# Reshaping an antibody against glutathione S-transferase U23

The target is the N-terminal domain of glutathione S-transferase U23 from Arabidopsis thaliana. Its site spans a helix and neighbouring loops, mixing aromatic, aliphatic and charged side chains.

Target sequence: EEIILLDYWASMYGMRTRIALEEKKVKYEYREEDLSNKSPLLLQMNPIHKKIPVLIHEGKPICESIIQVQYIDELWPDTN

Starting antibody Fv: VH: QVQLVQSGAEVKKPGASVKVSCKASGYTSNDSVVNWVRQAPGQGLEWMGEILFPDGEAYYDEKFQGRVTMTRDTSISTAYMELSRLRSDDTAVYYCARLTKRGDIISEYWGQGTTVTVSS VL: DIQMTQSPSFLSASVGDRVTITCRASQSVYYMLAWYQQKPEKAPKRLIYKASTLDSGVPSRFSGSGSGTEFTLTISSLQPEDFATYYCQQYFDPPATFGQGTKLEIK

Predicted structure:
Amino acid sequence: EEIILLDYWASMYGMRTRIALEEKKVKYEYREEDLSNKSPLLLQMNPIHKKIPVLIHEGKPICESIIQVQYIDELWPDTN
Amino acid sequence: QVQLVQSGAEVKKPGASVKVSCKASGYTSNDSVVNWVRQAPGQGLEWMGEILFPDGEAYYDEKFQGRVTMTRDTSISTAYMELSRLRSDDTAVYYCARLTKRGDIISEYWGQGTTVTVSS
Amino acid sequence: DIQMTQSPSFLSASVGDRVTITCRASQSVYYMLAWYQQKPEKAPKRLIYKASTLDSGVPSRFSGSGSGTEFTLTISSLQPEDFATYYCQQYFDPPATFGQGTKLEIK
């Protein structure tokens, strides 16, 4: 089960998702974006807004932090 | 040492706009974020928003949404905050604060503040 | 918005005293909490971030503790240069709200 978070260290919106994953003890791969030279993966996974954070679960992107937090809560409800 | 130098004091009438600049001297990295914080006379600190310096994406406190615009110019390492439709209760000192990261250390530098006075 | 409430709002103390300032959040901010010092007519200076991480160049007499909704700034032996106003700030959930401040004055 592959979980990747495309993020930027200073984003409070990315922080929402980071804390949600850490509180659920979900293992994930953190990828720090160079926002002045955005990765091909970011551009592929959020082509409309091209913004972080992007949560990728089994190749499927979730592009808004509030939705990402809801998604994490739904998938891992018992670790609350 | 990194220093942030802000533009000078402004006196404005209600309904006008003000644009405050915040230039980093001795620093050229775009891997940073700039926060804007204001302080009305005799009052506490109020966060207004942040701008991610590398791509220029800005995020605002909802109470300022529609009146505030934050921008930056990477070539001169300068951030800007523009507040429109000024009211007397916008009278405050406006600060920029710039965060940088070096390894695990997150450093924070503040400008000297820009006094904006809105008088009827 | 997450409201931050500081206690006390005003504190009078002597050089050498141990002082404690408390900051309470209206909901959990985990450990995304910073402490600031501000002297008159000066910009604020961050002392502590992540609730307990001391900023570079900040004297070791300053310490922070807490998580969730309750946080404490401690000055173990007050020095003349520590008389200032202190603010907490949460940066977990925008807007990154500050407490109302604690003014620390010489007794």
């Amino acid at each position: 089960e592959e979980i990747i978070l495309l993020d930027y260290w200073a984003s409070m919106y990315g922080m929402r998702t980071r804390i949600a994953l850490e509180e659920k003890k979900v293992k994930y791969e953190y990828r720090e974006e160079d926002l002045s030279n955005k990765s091909p993966l970011l551009l592929q996974m959020n082509p409309i807004h091209k913004k972080i954070p992007v949560l990728i679960h089994e190749g499927k992107p979730i592009c808004e932090s509030i939705i990402q937090v809801q998604y994490i809560d739904e998938l891992w409800p018992d670790t609350n | 040492q990194v220093q942030l130098v802000q533009s000078g004091a402004e006196v404005k009438k209600p309904g006008a706009s003000v644009k405050v600049s915040c230039k980093a001297s001795g620093y050229t990295s775009n891997d940073s974020v700039v926060n804007w914080v204001r302080q009305a006379p005799g009052q506490g600190l109020e966060w207004m928003g942040e701008i991610l310096f590398p791509d220029g994406e800005a995020y605002y406190d909802e109470k300022f949404q529609g009146r505030v615009t934050m921008t930056r110019d990477t070539s001169i390492s300068t951030a800007y905050m523009e507040l429109s439709r000024l009211r007397s209760d916008d009278t405050a000192v406006y600060y920029c604060a710039r965060l940088t990261k070096r390894g695990d250390i997150i450093s924070e530098y503040w400008g000297q503040g820009t006094t904006v006075t809105v008088s009827s | 918005d997450i409201q931050m409430t500081q206690s006390p709002s005003f504190l009078s103390a002597s050089v050498g005293d141990r002082v404690t300032i408390t900051c309470r959040a209206s909901q959990s901010v985990y450990y995304m909490l910073a402490w600031y010092q501000q002297k008159p007519e000066k910009a604020p200076k961050r002392l502590i971030y992540k609730a307990s991480t001391l900023d570079s160049g900040v004297p070791s007499r300053f310490s922070g503790s807490g998580s969730g909704t309750e946080f404490t700034l401690t000055i173990s032996s007050l020095q003349p240069e520590d008389f200032a106003t202190y603010y907490c700030q949460q940066y977990f959930d925008p807007p990154a709200t500050f407490g109302q401040g604690t003014k620390l004055e010489i007794k």

All structures and outcomes are computed rather than measured, with each verdict resting on how a structure prediction model scores the interface. HC and LC mark the antibody's heavy and light chains, each numbered sequentially.

At the start, the HC loops cover target Y8, W9 and L35 and form salt bridges with target K38 and K51. The LC lies along the target helix, from M12 to E23. Each candidate is built on the best design so far and compared with it.

## CDR-H1 and the target's aromatic loop

What does lengthening an acid with HC D31E do?

The score is about level, so the starting design stays. Glutamate keeps the hydrogen bonds to target Y8 and W9 and adds packing against Y8. It also remains near target E32 and approaches D34, so repulsion may offset the extra contact.

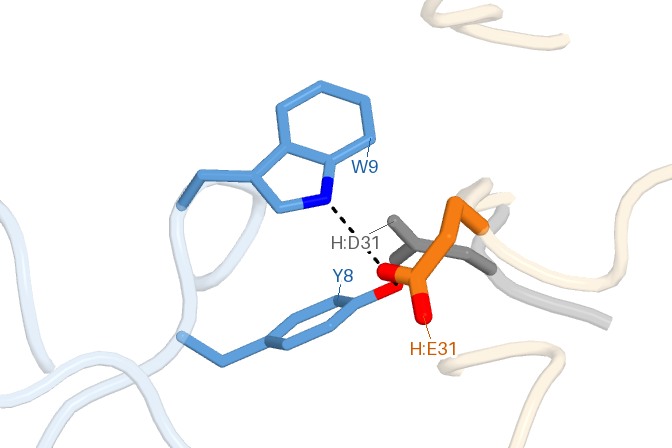
HC D31E is shown with the old side chain in gray, the new one in orange, and target Y8 and W9 in blue. Each close-up shows one of several predicted models, with close polar atoms joined by dashes; some don't hold up in repeat predictions, and the text doesn't count them.

How does the neutral amide of HC D31N compare?

It is slightly superior by the score and is carried forward. Asparagine retains the hydrogen bonds to target Y8 and W9, rests against W9, and places no negative charge beside target E32. Either the packing or the relief of repulsion could explain the small gain.

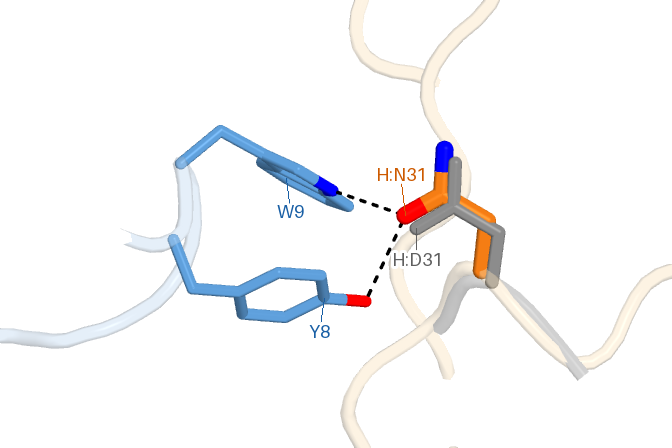
HC D31N is shown with target Y8 and W9.

What happens when HC V33F adds a ring nearby?

The score hardly moves, and valine stays. Phenylalanine reaches target W9 as well as A10, but HC L99 loses W9 and LC M32 loses target I19. HC E50 takes over from HC W47 at target M12. The ring seems mostly to redistribute contacts.

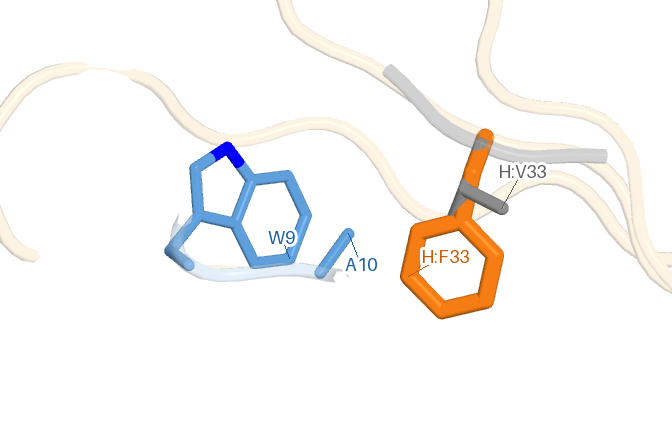
HC V33F is shown with target W9 and A10.

And the same ring one position earlier, HC S32F?

This candidate roughly ties and is set aside. The serine's backbone hydrogen bond to target Y8 disappears, while phenylalanine only grazes Y8 and W9. HC N31 and L99 also stop packing against target W9. These losses leave the steady score unexplained.

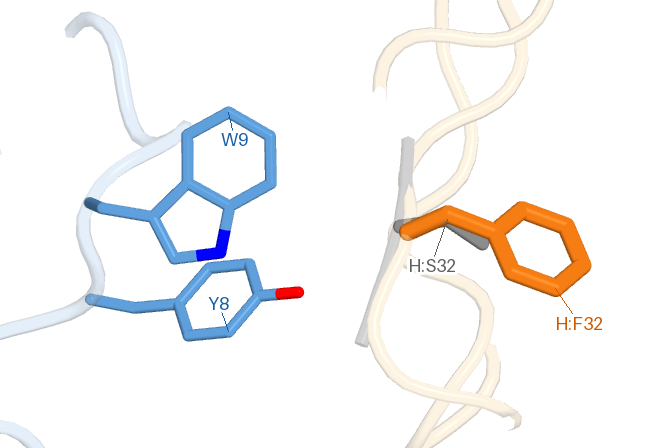
HC S32F is shown with target Y8 and W9.

## The light chain along the helix

How does CDR-L3 respond to LC Y91F + P94F?

By the score the pair is superior, and it becomes the best design so far. LC F94 covers target M12 and Y13, as proline did, while LC F91 only brushes the target M15 that tyrosine lay against. LC F92 gains contact with target R16, although HC W47 and LC A96 leave target M12 and HC D55 loses its salt bridge. A broader nonpolar face at LC 94 may help, but neither change is tested alone.

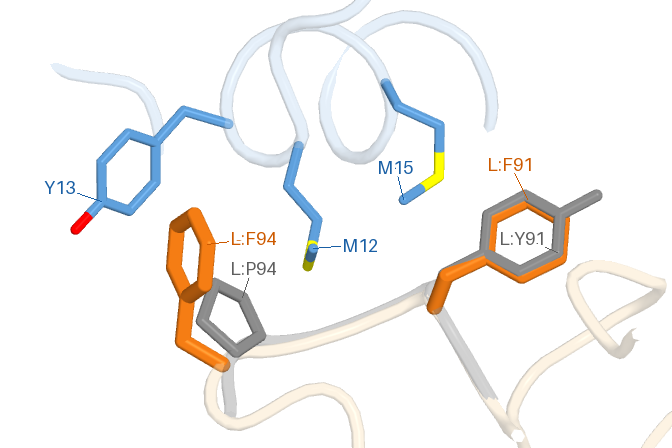
LC Y91F + P94F is shown with target M12, Y13 and M15.

What comes of trading charge for a ring in LC D93F?

The score is essentially unchanged, so aspartate remains. Its salt bridge to target R16 gives way to packing against the same arginine, and LC F92 gains a backbone hydrogen bond there. Arginine can partner both acids and aromatic rings, which may make this an even exchange.

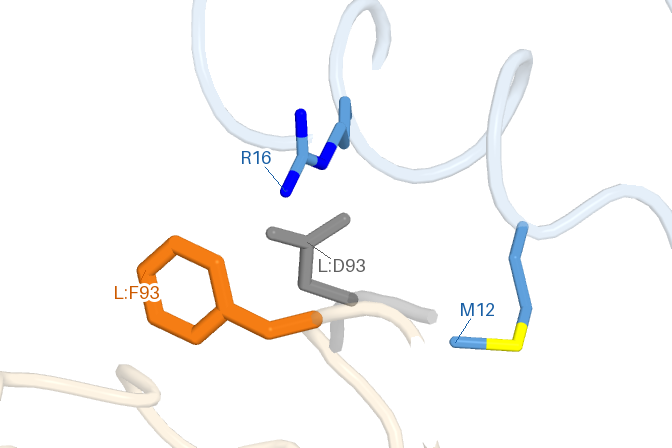
LC D93F is shown with target M12 and R16.

Where does LC Y30I + F92Y leave the design?

It is inferior by the score, and both changes are dropped. In CDR-L1, isoleucine holds target I19 but no longer reaches E23. LC Y92 keeps target R16 and I19 but loses M15. Reduced coverage of the helix is a plausible cause, though the cost cannot be assigned to either change.

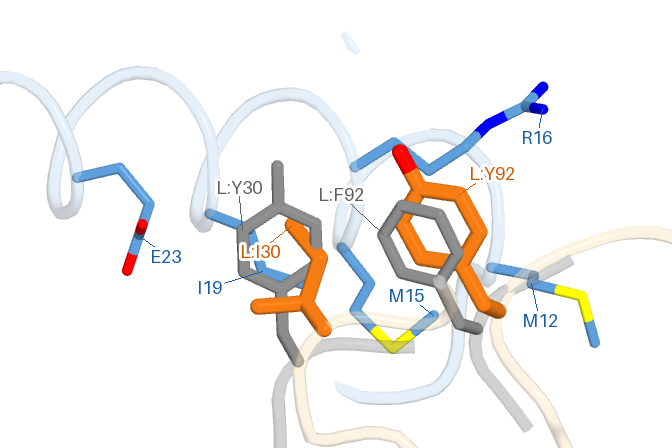
LC Y30I + F92Y is shown with target M15, R16, I19 and E23.

## CDR-H3, CDR-H2 and the light-chain loops

What follows from HC K101W in CDR-H3?

The candidate is far inferior by the score, and lysine stays. Lysine lay against target W9, whereas tryptophan touches Y8, W9 and A10 and hydrogen-bonds to E32. Meanwhile HC N31 loses both its hydrogen bond and its packing with target W9, and LC Y30 loses target E23. The bulky ring may disturb interactions worth more than those it adds.

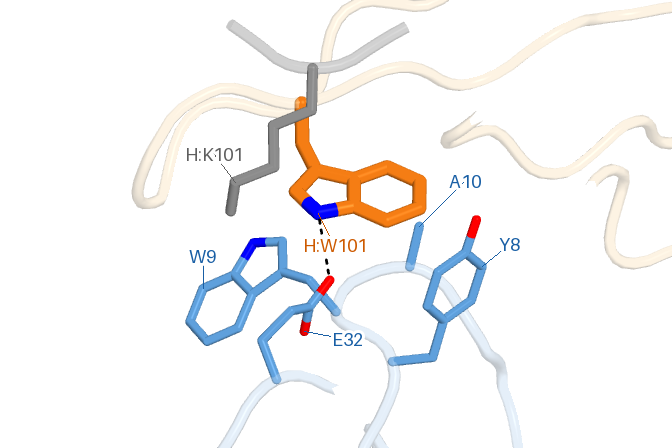
HC K101W is shown with target Y8, W9, A10 and E32.

How does tryptophan fare in CDR-H2, as HC L52W?

It scores about the same and is not kept. Leucine touched only target Y8, while tryptophan also spans S11, L35 and I52. However, HC S32 loses its backbone hydrogen bond to target Y8 and HC Y59 leaves target Y13, perhaps cancelling the gain.

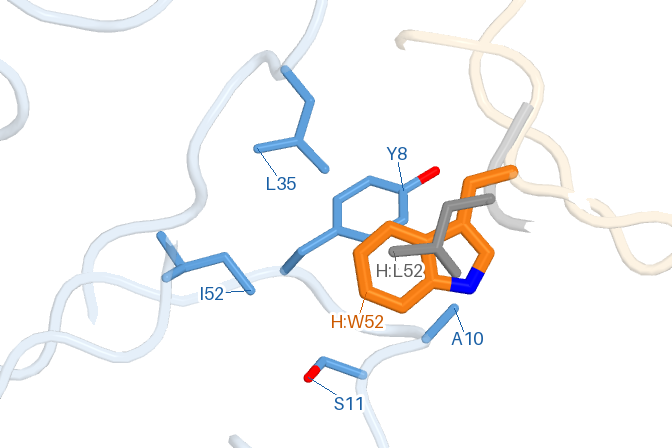
HC L52W is shown with target Y8, S11, L35 and I52.

What about the combination HC L52W + LC M32Q + LC F91Y?

Slightly superior by the score, it carries all three changes forward. HC W52 makes the same broad contacts, and HC S32 again loses its hydrogen bond, but HC Y59 now keeps target Y13. LC Q32 lies against target M15 and I19 as methionine did, and LC 91 remains marginal. Since tryptophan alone made no clear difference, the LC changes appear to contribute, independently or together with it.

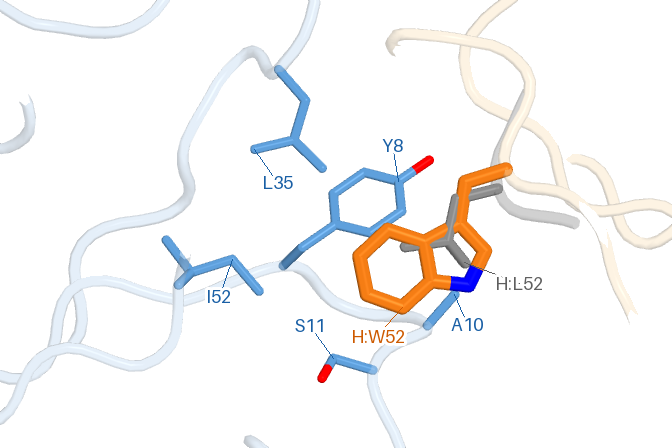
HC L52W is shown with target Y8, A10, S11, L35 and I52.

## Around the target's charged residues

What does a large side chain do in CDR-H1, with HC N31W?

The score rates it inferior, so asparagine is retained. Tryptophan makes backbone hydrogen bonds with target Y8 and W9, but its packing shifts from W9 to the acidic stretch E32, E33 and D34. HC L99 also loses target W9. That polar stretch is probably a poor substitute for an aromatic partner.

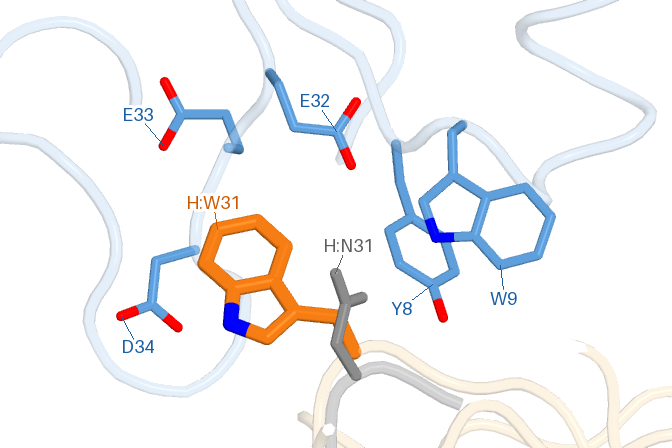
HC N31W is shown with target Y8, W9, E32, E33 and D34.

How do the charge changes in HC E57Y + LC F92R play out?

This pair is inferior by the score and is discarded. HC Y57 touches target K51 but cannot keep the salt bridge. LC R92 gives up phenylalanine's packing against target M15, R16 and I19, along with a backbone hydrogen bond, and brings positive charge close to R16. Both changes look costly, and their shares cannot be separated.

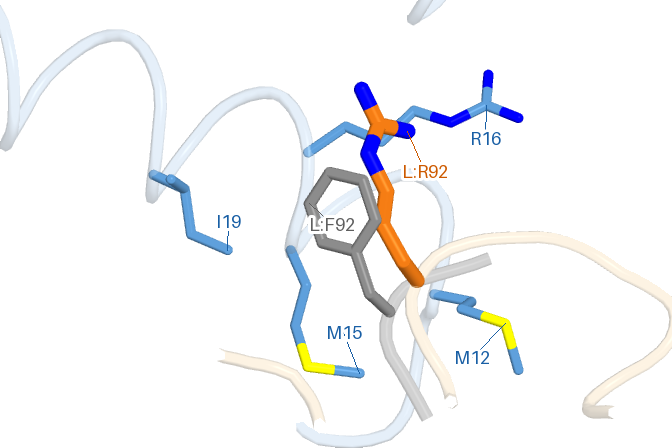
LC F92R is shown with target M12, M15, R16 and I19.

## Where the aromatic loop meets the helix

What happens when HC N31D + LC F94P restores two starting residues?

The result is slightly superior by the score, and both are adopted. HC D31 keeps asparagine's contacts with target Y8 and W9, now without its earlier closeness to E32. LC P94 still covers target M12 and Y13. HC W47 regains target M12 and HC V33 reaches target Y8, while LC Q32 loses target I19. Both restored residues had been replaced in earlier gains, which suggests that their value depends on their surroundings.

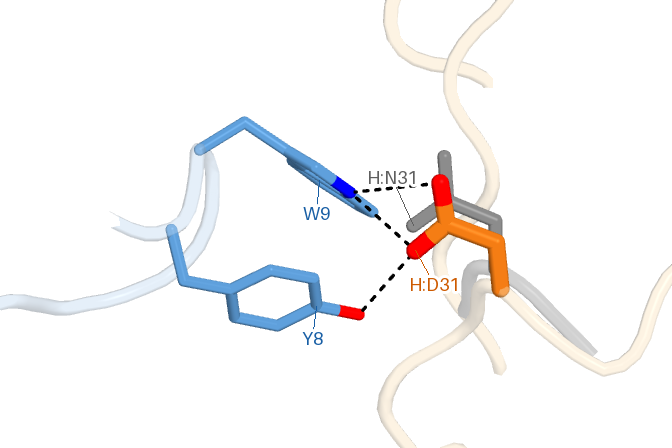
HC N31D is shown with target Y8 and W9.

What is the effect of HC V33W + LC Q32L + LC Y91V?

By the score it is far inferior, and none of it is kept. Beforehand, HC V33 sat against target Y8 and A10, LC Q32 met target M15, and LC Y91 skimmed target M12. Afterwards the model cannot place the antibody reliably, so contacts offer no explanation and no single change can be blamed.

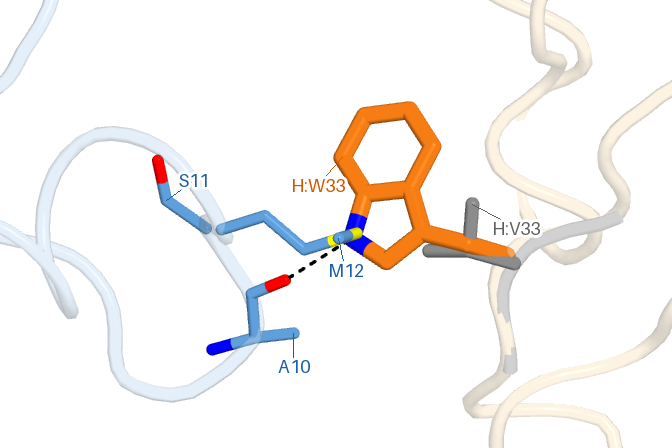
HC V33W is shown with target A10, S11 and M12, with the old binder laid onto the new pose.

How does HC D31N + W52Y compare?

It proves slightly inferior by the score, leaving the best design so far in place. HC N31 matches aspartate's contacts. HC Y52 keeps target Y8, S11 and L35 but misses I52, while HC D55 regains its salt bridge to target K38. The smaller ring's shorter reach may explain the dip, although the pairing leaves this uncertain.

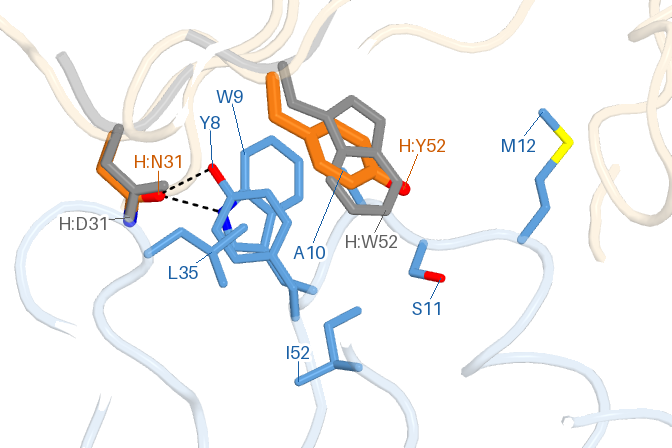
HC D31N + W52Y is shown with target Y8, W9, S11, L35 and I52.

## The whole interface

The overall best is the candidate produced by HC N31D + LC F94P. It differs from the start only by HC L52W + LC M32Q, yet is far superior by the score, with a confidently predicted interface.

Final sequences: VH: QVQLVQSGAEVKKPGASVKVSCKASGYTSNDSVVNWVRQAPGQGLEWMGEIWFPDGEAYYDEKFQGRVTMTRDTSISTAYMELSRLRSDDTAVYYCARLTKRGDIISEYWGQGTTVTVSS VL: DIQMTQSPSFLSASVGDRVTITCRASQSVYYQLAWYQQKPEKAPKRLIYKASTLDSGVPSRFSGSGSGTEFTLTISSLQPEDFATYYCQQYFDPPATFGQGTKLEIK

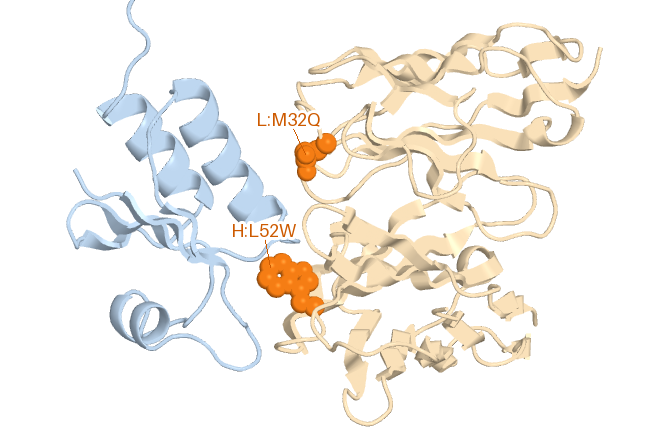
The final complex is shown with the target in pale blue, the binder in pale orange, and side chains that differ from the start as orange spheres.

On the target's loops, the predictions favor a compact hydrogen-bonding residue, aspartate or asparagine, at HC 31, with HC L99, K101 and I106 around target W9. Valine suffices at HC 33. Tryptophan at HC 52 spans target Y8, S11, L35 and I52, and is favored in the company of LC Q32. HC E57 supplies an acid for target K51.

Along the helix, they favor keeping aromatic LC Y30 and F92 against target I19. LC 93 can meet target R16 with an acid or a ring, and LC 94 covers target M12 and Y13 with proline or, depending on context, phenylalanine.

The predictions argue against tryptophan at HC 31 or 101 and, as combinations, LC Y30I + F92Y, HC E57Y + LC F92R, and HC V33W + LC Q32L + LC Y91V. Extra contacts from a larger side chain need not improve predicted binding when other residues lose theirs.